User: The target is UPF0235 protein HOK11_00330 from Alphaproteobacteria, or possibly one domain of it: MGVDRPWEVHKDGIRLRLRVTPRARHNAINGILDASAETGGPALKVSVTAPPADGKANAAVLALLAKALHVPKSSLSVIAGAAGRNKLIHIPGDGPTLIPMLEALVDEEAGSTAPKRGNERAKK

The starting binder is a nanobody: QVQLQESGGGLVQAGGSLRLSCVASGRSLSDYMTVWFRQAPGKERKFVAAIRRRLTLYAESVKGRFTISRDNAKNTVHLQMNSLKPEDTAVYYCHSFDFSIGEAYWGKGTQVTVSS

In silico complex, binder last:
């Protein structure tokens, strides 16, 4: 069994778990946050410069993902966690087409999906 | 502030090979993903291959024939295309996404034409 992913494949697309840090210095995609009771599974860490107000941070998160995944921003939606740091995003589309790009988003130097290189610290 | 330039396209017979390059100029990129896409006339743009650090990913239609690689010293990503088929005919675009500042960059594309 492989490592759990921050996404789950569904009939109409993919649901991606995020942990969001607002008011950051840069927009960024920062790797995987290991599963916890709070998140219910692994989450992709993202930072946005936008303030934590619901609409602003959510919009920035969707824009960042759209850019990274090459999908229209309008096709993405926050389907849970709109008011909190832990969010669930719906990404419509064909799972096999989306998965390669999602794997690249979650790749850490050696820690989460690749062989452990430079990475005796990759255990979580 | 980053510009991407593709090169290496051209006309080749089926079964032949081409090597595409995507050179980044301007600001140095430290943690980024480069993706090759291709777009045939009248078709939507499709994923071909991606590289981030040591992770490489390929579309099923090119596995075993195409190899993506990175030369960090030259800020260049290559796509070695072997055993080319007419269905590989397309404009090939490189795209880079900088994970640390959330910015994306596109090249202008390079034409690959594979004749039978």
């Amino acid at each position: 069994m492989g490592v759990d992913r921050p996404w789950e494949v569904h009939k109409d697309g993919i649901r991606l778990r995020l942990r969001v840090t607002p008011r950051a210095r840069h927009n960024a995609i920062n790797g995987i946050l290991d599963a916890s009771a709070e998140t219910g599974g692994p989450a992709l860490k993202v930072s946005v410069t936008a303030p934590p107000a619901d609409g602003k941070a959510n919009a920035a998160v969707l824009a960042l993902l759209a850019k990274a995944l090459h999908v229209p921003k309008s096709s993405l939606s926050v389907i849970a966690g709109a008011a909190g740091r832990n969010k669930l995003i719906h990404i419509p589309g064909d799972g096999p087409t989306l998965i390669p790009m999602l794997e690249a988003l979650v790749d850490e130097e050696a820690g989460s999906t690749a062989p452990k290189r430079g990475n005796e610290r990759a255990k979580k | 502030q980053v510009q991407l330039q593709e090169s290496g396209g051209g006309l080749v017979q089926a079964g032949g090979s081409l090597r595409l390059s995507c050179v980044a100029s301007g600001r140095s990129l430290s943690d980024y993903m480069t993706v090759w896409f291709r777009q045939a006339p009248g078709k939507e743009r499709k994923f071909v291959a991606a590289i981030r650090r040591r992770l490489t990913l390929y579309a099923e239609s090119v596995k075993g024939r195409f190899t993506i690689s990175r030369d960090n010293a030259k800020n260049t990503v290559h796509l070695q295309m072997n055993s080319l088929k007419p269905e590989d005919t397309a404009v090939y675009y490189c795209h880079s996404f900088d994970f640390s500042i959330g910015e994306a960059y596109w090249g202008k594309g390079t034409q690959v034409t594979v004749s039978s």

Where does it sit?

Model: With each chain numbered sequentially, its CDR2 loop meets the target from Pro100 to Asp107, while CDR3 reaches target His26 to Ile29 and the helix around Lys67. Framework aromatics cover target His70 and Met101. All structures and outcomes here are computed, so experiments might show something different.

User: Taking that as the reference, is the binder improved by changing Leu57 to Phe?

Model: It appears not; predicted binding hardly moves. In CDR2, Leu57 rests against target Pro100. The larger ring also reaches target Glu103 and Ala104, but binder Leu55 loses its contact with that alanine, which may offset the gain. The reference stays.

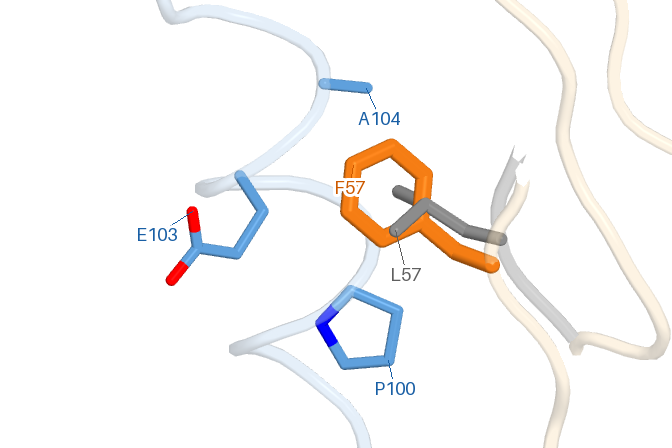
Leu57 to Phe beside target Pro100, Glu103 and Ala104, with the old side chain gray, the new one orange and target residues blue. Here and below, any dashes link polar atoms that lie close in one sampled model; some don't hold up in repeat predictions, and the text doesn't count them.

User: True or false: the Asp31 to Asn design binds less tightly than the reference.

Model: True, it is predicted to bind less tightly. This CDR1 position has no lasting contact with the target in either form, so the contacts do not explain the loss. Asp31 remains.

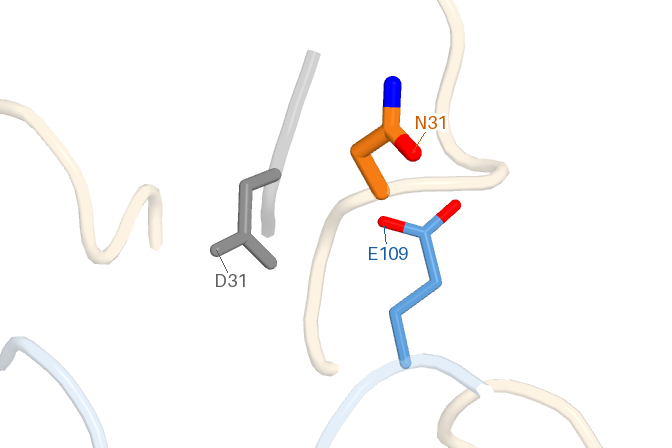
Asp31 to Asn, shown with target Glu109.

User: Any binding penalty from Leu55 to Arg together with Leu57 to Phe?

Model: None; the prediction is a bonus, and this design becomes the reference. Binder Leu55 touches target Ala104 and Asp107, whereas Arg55 lies against Asp107 and forms a salt bridge with it. Phe57 again spans target Pro100, Glu103 and Ala104. Elsewhere, target Met101 trades binder Met33 for Phe37. Since Phe57 alone is neutral, arginine seems to help in its company, plausibly by complementing an acidic surface.

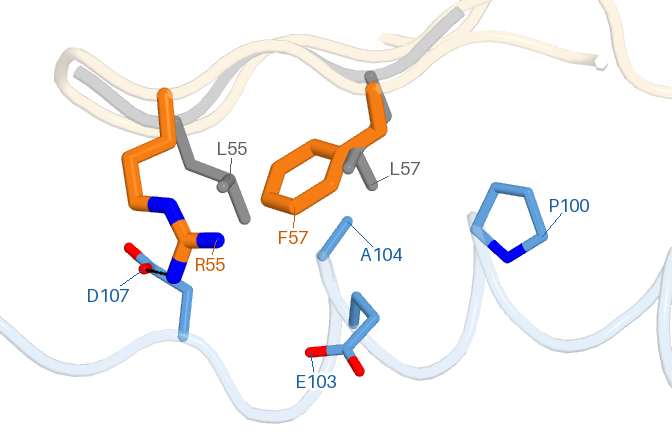
Leu55 to Arg and Leu57 to Phe, with target Pro100, Glu103, Ala104 and Asp107.

User: Ser100 to Ala in the binder would impair recognition of the target. True?

Model: Not true; modelled recognition stays steady. Either residue at this CDR3 position only grazes target His26, Asn27 and Ala28, so the hydroxyl seems to add little. The reference keeps serine.

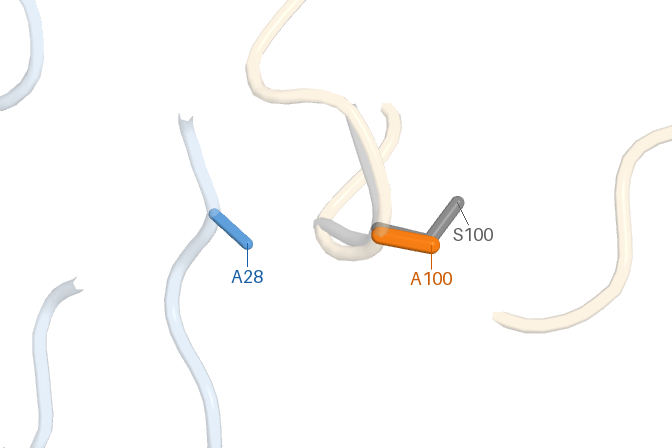
Ser100 to Ala, shown with target Ala28.

User: Is the binder improved by taking Phe57 back to Leu?

Model: It appears not; predicted binding worsens sharply, so Phe57 stays. Leucine touches the same target residues, Pro100, Glu103 and Ala104, but binder Arg55 shifts its salt bridge from target Asp107 to Glu103. The ring may help position the arginine, which suggests the two work as a pair.

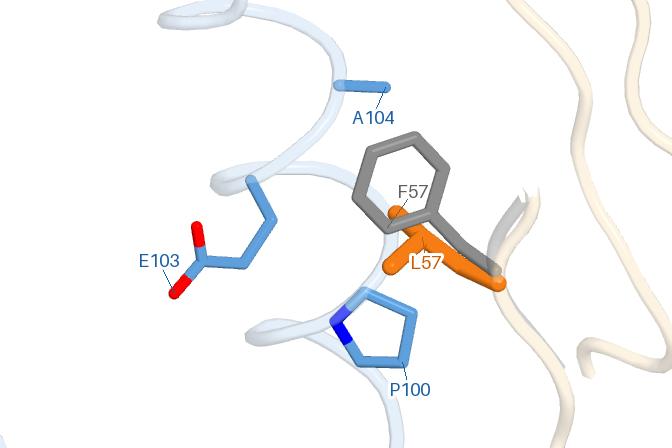
Phe57 to Leu beside target Pro100, Glu103 and Ala104.

User: True or false: a design with His95 to Leu and Ile101 to Thr binds less tightly.

Model: True, weaker binding is predicted, and neither CDR3 change is kept. In the reference, His95 only brushes target Lys67; leucine rests on target His70. Thr101 exchanges isoleucine's packing against target His26 for a backbone hydrogen bond with Asn27. Hydrogen bonds from binder Arg53 to target Asp107 and binder Gly102 to target Lys67 also disappear. Either change, or both, could be responsible.

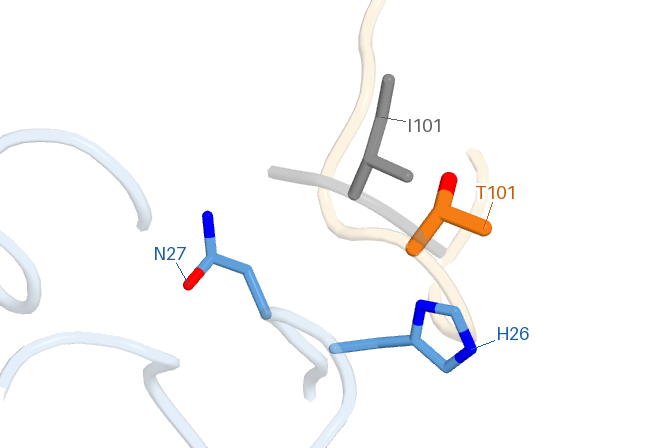
Ile101 to Thr beside target His26 and Asn27.

User: Any binding penalty from Arg53 to Asn?

Model: None is predicted, and no bonus either. In CDR2, Arg53 forms salt bridges with target Asp107 and Glu109, hydrogen bonds to the Asp107 backbone and lies along Glu108 and Glu109. Asparagine only touches and hydrogen bonds to Glu109. Those bridges may be worth little because water competes for the charges. Arg53 stays.

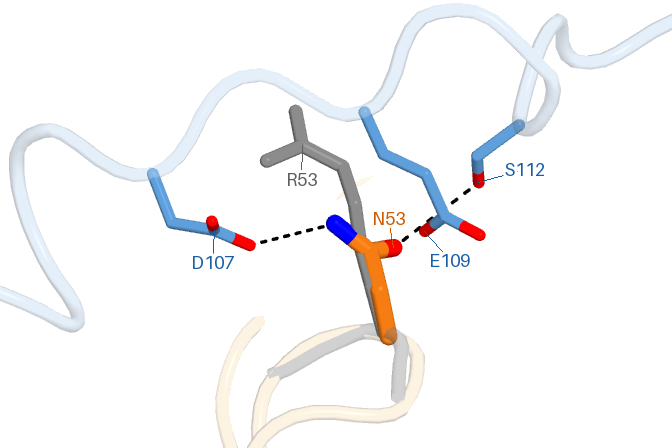
Arg53 to Asn, with the old binder laid onto the new pose near target Asp107, Glu109 and Ser112.

User: Phe99 to Pro would impair recognition. True?

Model: Not true; recognition is expected to improve, making this the new reference. In CDR3, proline gives up phenylalanine's packing against target Ile29 and Leu105 but keeps the backbone hydrogen bond with Ile29. Binder Met33 gains contact with target Met101 and Leu105, and binder Arg52 settles against target Ala104 while losing a hydrogen bond to the Asp107 backbone. Proline may stiffen the loop, and its smaller size may let neighbours sit closer.

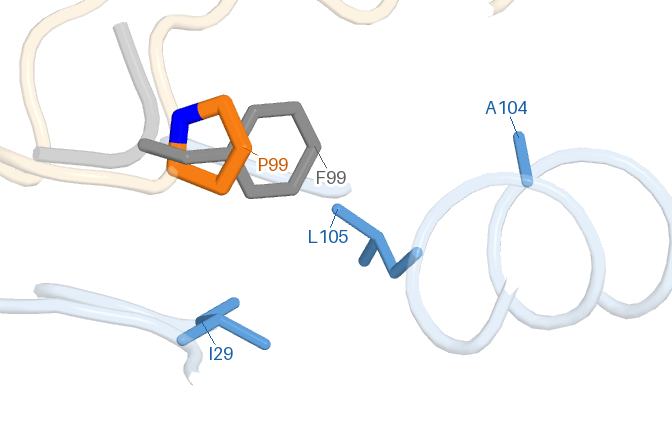
Phe99 to Pro, with target Ile29, Ala104 and Leu105.

User: Is the binder improved by changing its Ser100 to Asp?

Model: It appears not; computed binding worsens, and serine stays. Both residues merely skim target His26, Asn27 and Ala28, but binder Met33 loses its packing with target Met101, as does binder Arg52 with target Ala104. The added charge may disturb the fit indirectly.

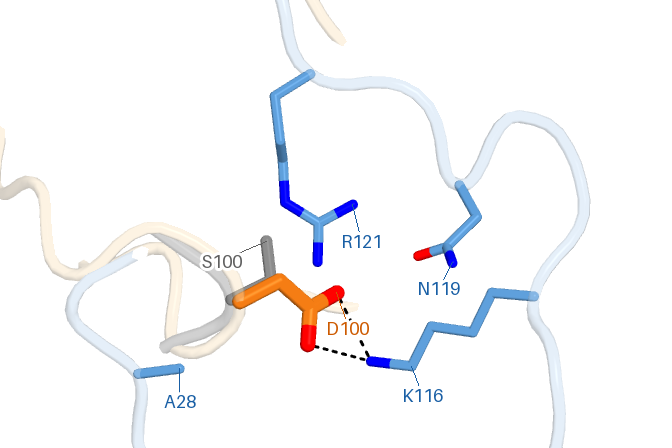
Ser100 to Asp, with target Ala28, Lys116, Asn119 and Arg121.

User: True or false: the Ser100 to Gly design binds less tightly than the reference.

Model: False; predicted binding is roughly equal, so the reference stands. Glycine makes the same glancing contacts, though binder Arg53 loses its hydrogen bond to the target Asp107 backbone. Taken with alanine and aspartate, this suggests that small, uncharged residues are tolerated here.

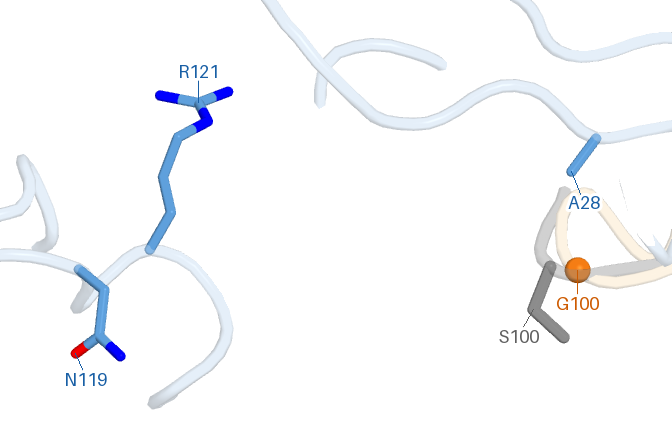
Ser100 to Gly, with target Ala28, Asn119 and Arg121.

User: Any penalty from Phe97 to Ile together with Ile101 to His?

Model: Yes, a large predicted penalty, and both are dropped. In the reference CDR3, Phe97 nestles among target Ile29, Leu64, Lys67, Ala68 and Leu105, while Ile101 meets target His26. The changed binder cannot be placed reliably, so its contacts are unknown. Losing a ring from that mostly hydrophobic patch is a plausible cause, but the histidine could also contribute.

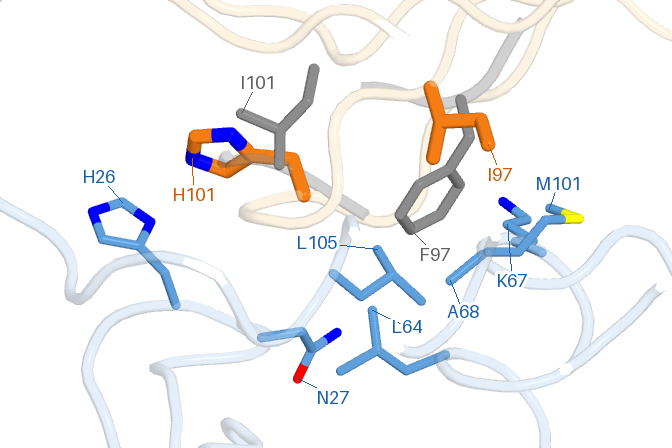
Phe97 to Ile and Ile101 to His, with target His26, Asn27, Leu64, Lys67, Ala68, Met101 and Leu105.

User: Arg53 to Ile with Arg54 to Ser would impair recognition. True?

Model: Not true; predicted recognition holds steady, and the reference is unchanged. Arg53 hydrogen bonds to the target Asp107 backbone and touches Glu109, while its CDR2 neighbour Arg54 hardly reaches the target. Ile53 lies along target Asp107 to Glu109, Ser54 hydrogen bonds to Asp107 and Glu108, and the binder backbone from 53 to 55 bonds to Asp107. Losses elsewhere may cancel this: binder Arg45 leaves target His70, and binder Arg52 loses its hydrogen bond to target Ala104.

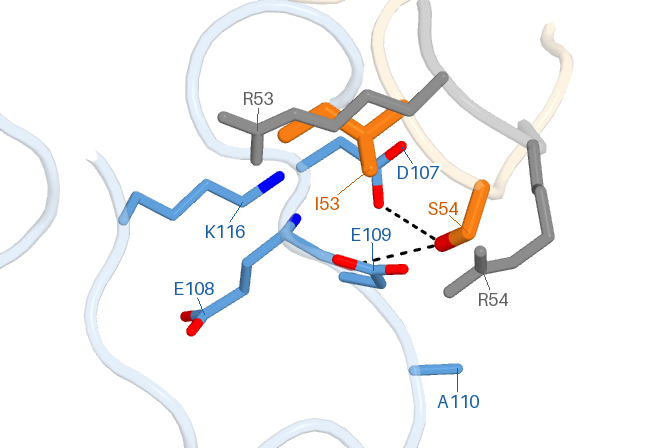
Arg53 to Ile and Arg54 to Ser, with target Asp107, Glu108, Glu109, Ala110 and Lys116.

User: Is the binder improved by Ile101 to Val?

Model: It appears not; modelled binding is about the same. Both branched side chains lean on target His26, so the extra carbon seems dispensable. Ile101 remains.

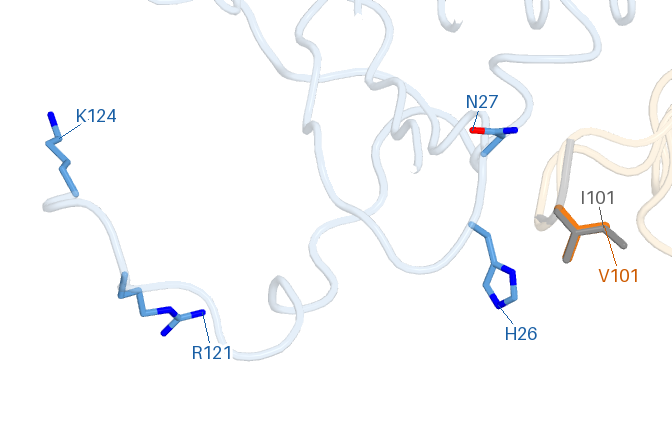
Ile101 to Val, with target His26, Asn27, Arg121 and Lys124.

User: True or false: a design with Arg27 to Leu and Phe57 to Tyr binds less tightly.

Model: True, far less tightly in the prediction, and neither is kept. Binder position 27, in CDR1, makes no persistent contact either way. Tyr57 retains the ring's contacts and adds a hydrogen bond to target Asp107, but packing is lost between binder Met33 and target Met101 and between binder Arg52 and target Ala104. The hydroxyl may shift the fit, though its effect cannot be separated from that of Leu27.

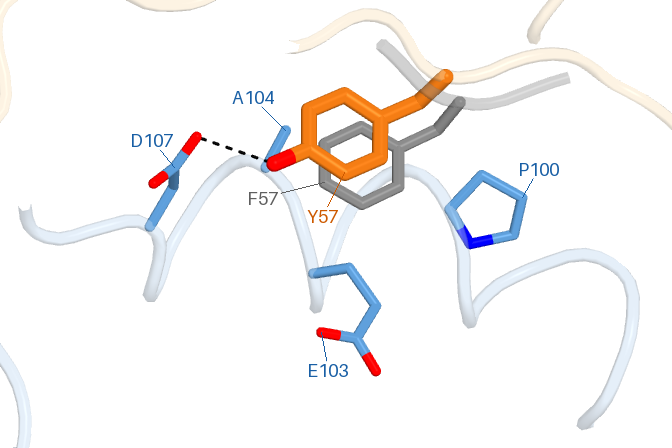
Phe57 to Tyr, with target Pro100, Glu103, Ala104 and Asp107.

User: Any binding penalty from Arg55 to Tyr?

Model: Yes, a penalty is predicted, so arginine stays. Tyrosine still touches target Asp107 but cannot form arginine's salt bridges with Glu103 and Asp107, and binder Arg45 loses contact with target His70. The bridges seem to outweigh any repulsion between Arg55 and nearby target Arg5.

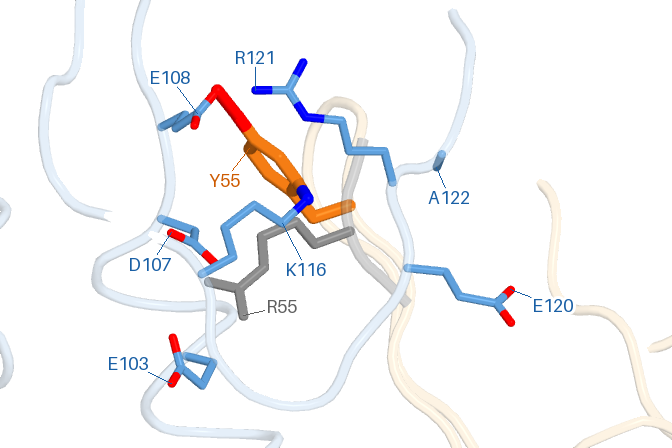
Arg55 to Tyr, with target residues including Glu103, Asp107 and Glu108.

User: Arg52 to Leu would impair recognition. True?

Model: True, predicted recognition is severely impaired, and Arg52 stays. From CDR2, it touches target Ala104 and hydrogen bonds to the backbone of Ala104 and Leu105, near a helix end where carbonyls typically welcome donors. Leucine rests against target Ala104 and Asp107, but its side chain cannot donate hydrogen bonds, which probably explains the loss. Binder Arg53 also loses its bond to the Asp107 backbone.

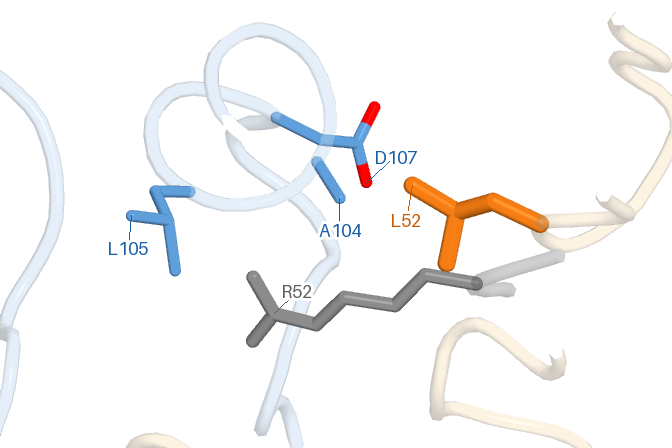
Arg52 to Leu, with target Ala104, Leu105 and Asp107.

User: Which design comes out best overall?

Model: The one carrying Leu55 to Arg, Leu57 to Phe and Phe99 to Pro. It is predicted to bind far better than the start, with a confidently modelled interface: QVQLQESGGGLVQAGGSLRLSCVASGRSLSDYMTVWFRQAPGKERKFVAAIRRRRTFYAESVKGRFTISRDNAKNTVHLQMNSLKPEDTAVYYCHSFDPSIGEAYWGKGTQVTVSS

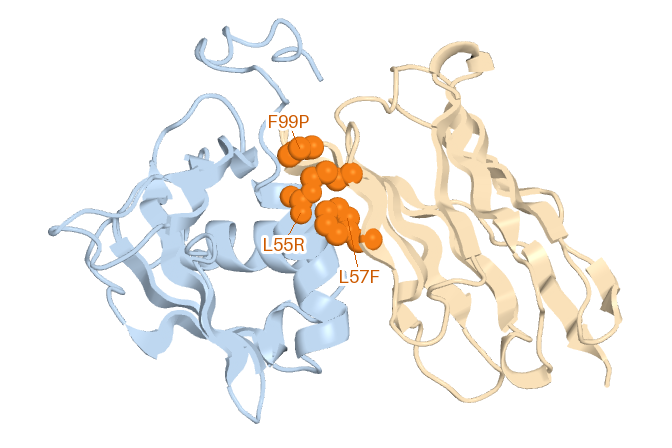
The final complex, with the target pale blue, the binder pale orange and side chains that differ from the start as orange spheres.

User: What does this target want from a binder?

Model: In CDR2, the predictions favor Arg52 donating hydrogen bonds to the target backbone, Arg55 pairing with target Glu103 and Asp107, and Phe57 lying on the helix alongside. In CDR3, they favor proline at 99, with its backbone bond to target Ile29, a small neutral residue at 100, isoleucine or valine at 101, and probably Phe97 in the hydrophobic patch. Binder positions 53 and 54 look permissive.

They argue against leucine at binder position 52, tyrosine at 55, leucine at 57 beside Arg55, aspartate at 100 and, for unclear reasons, asparagine at 31. Tyr57 and Ile97 are also suspect, though each appears only alongside another change.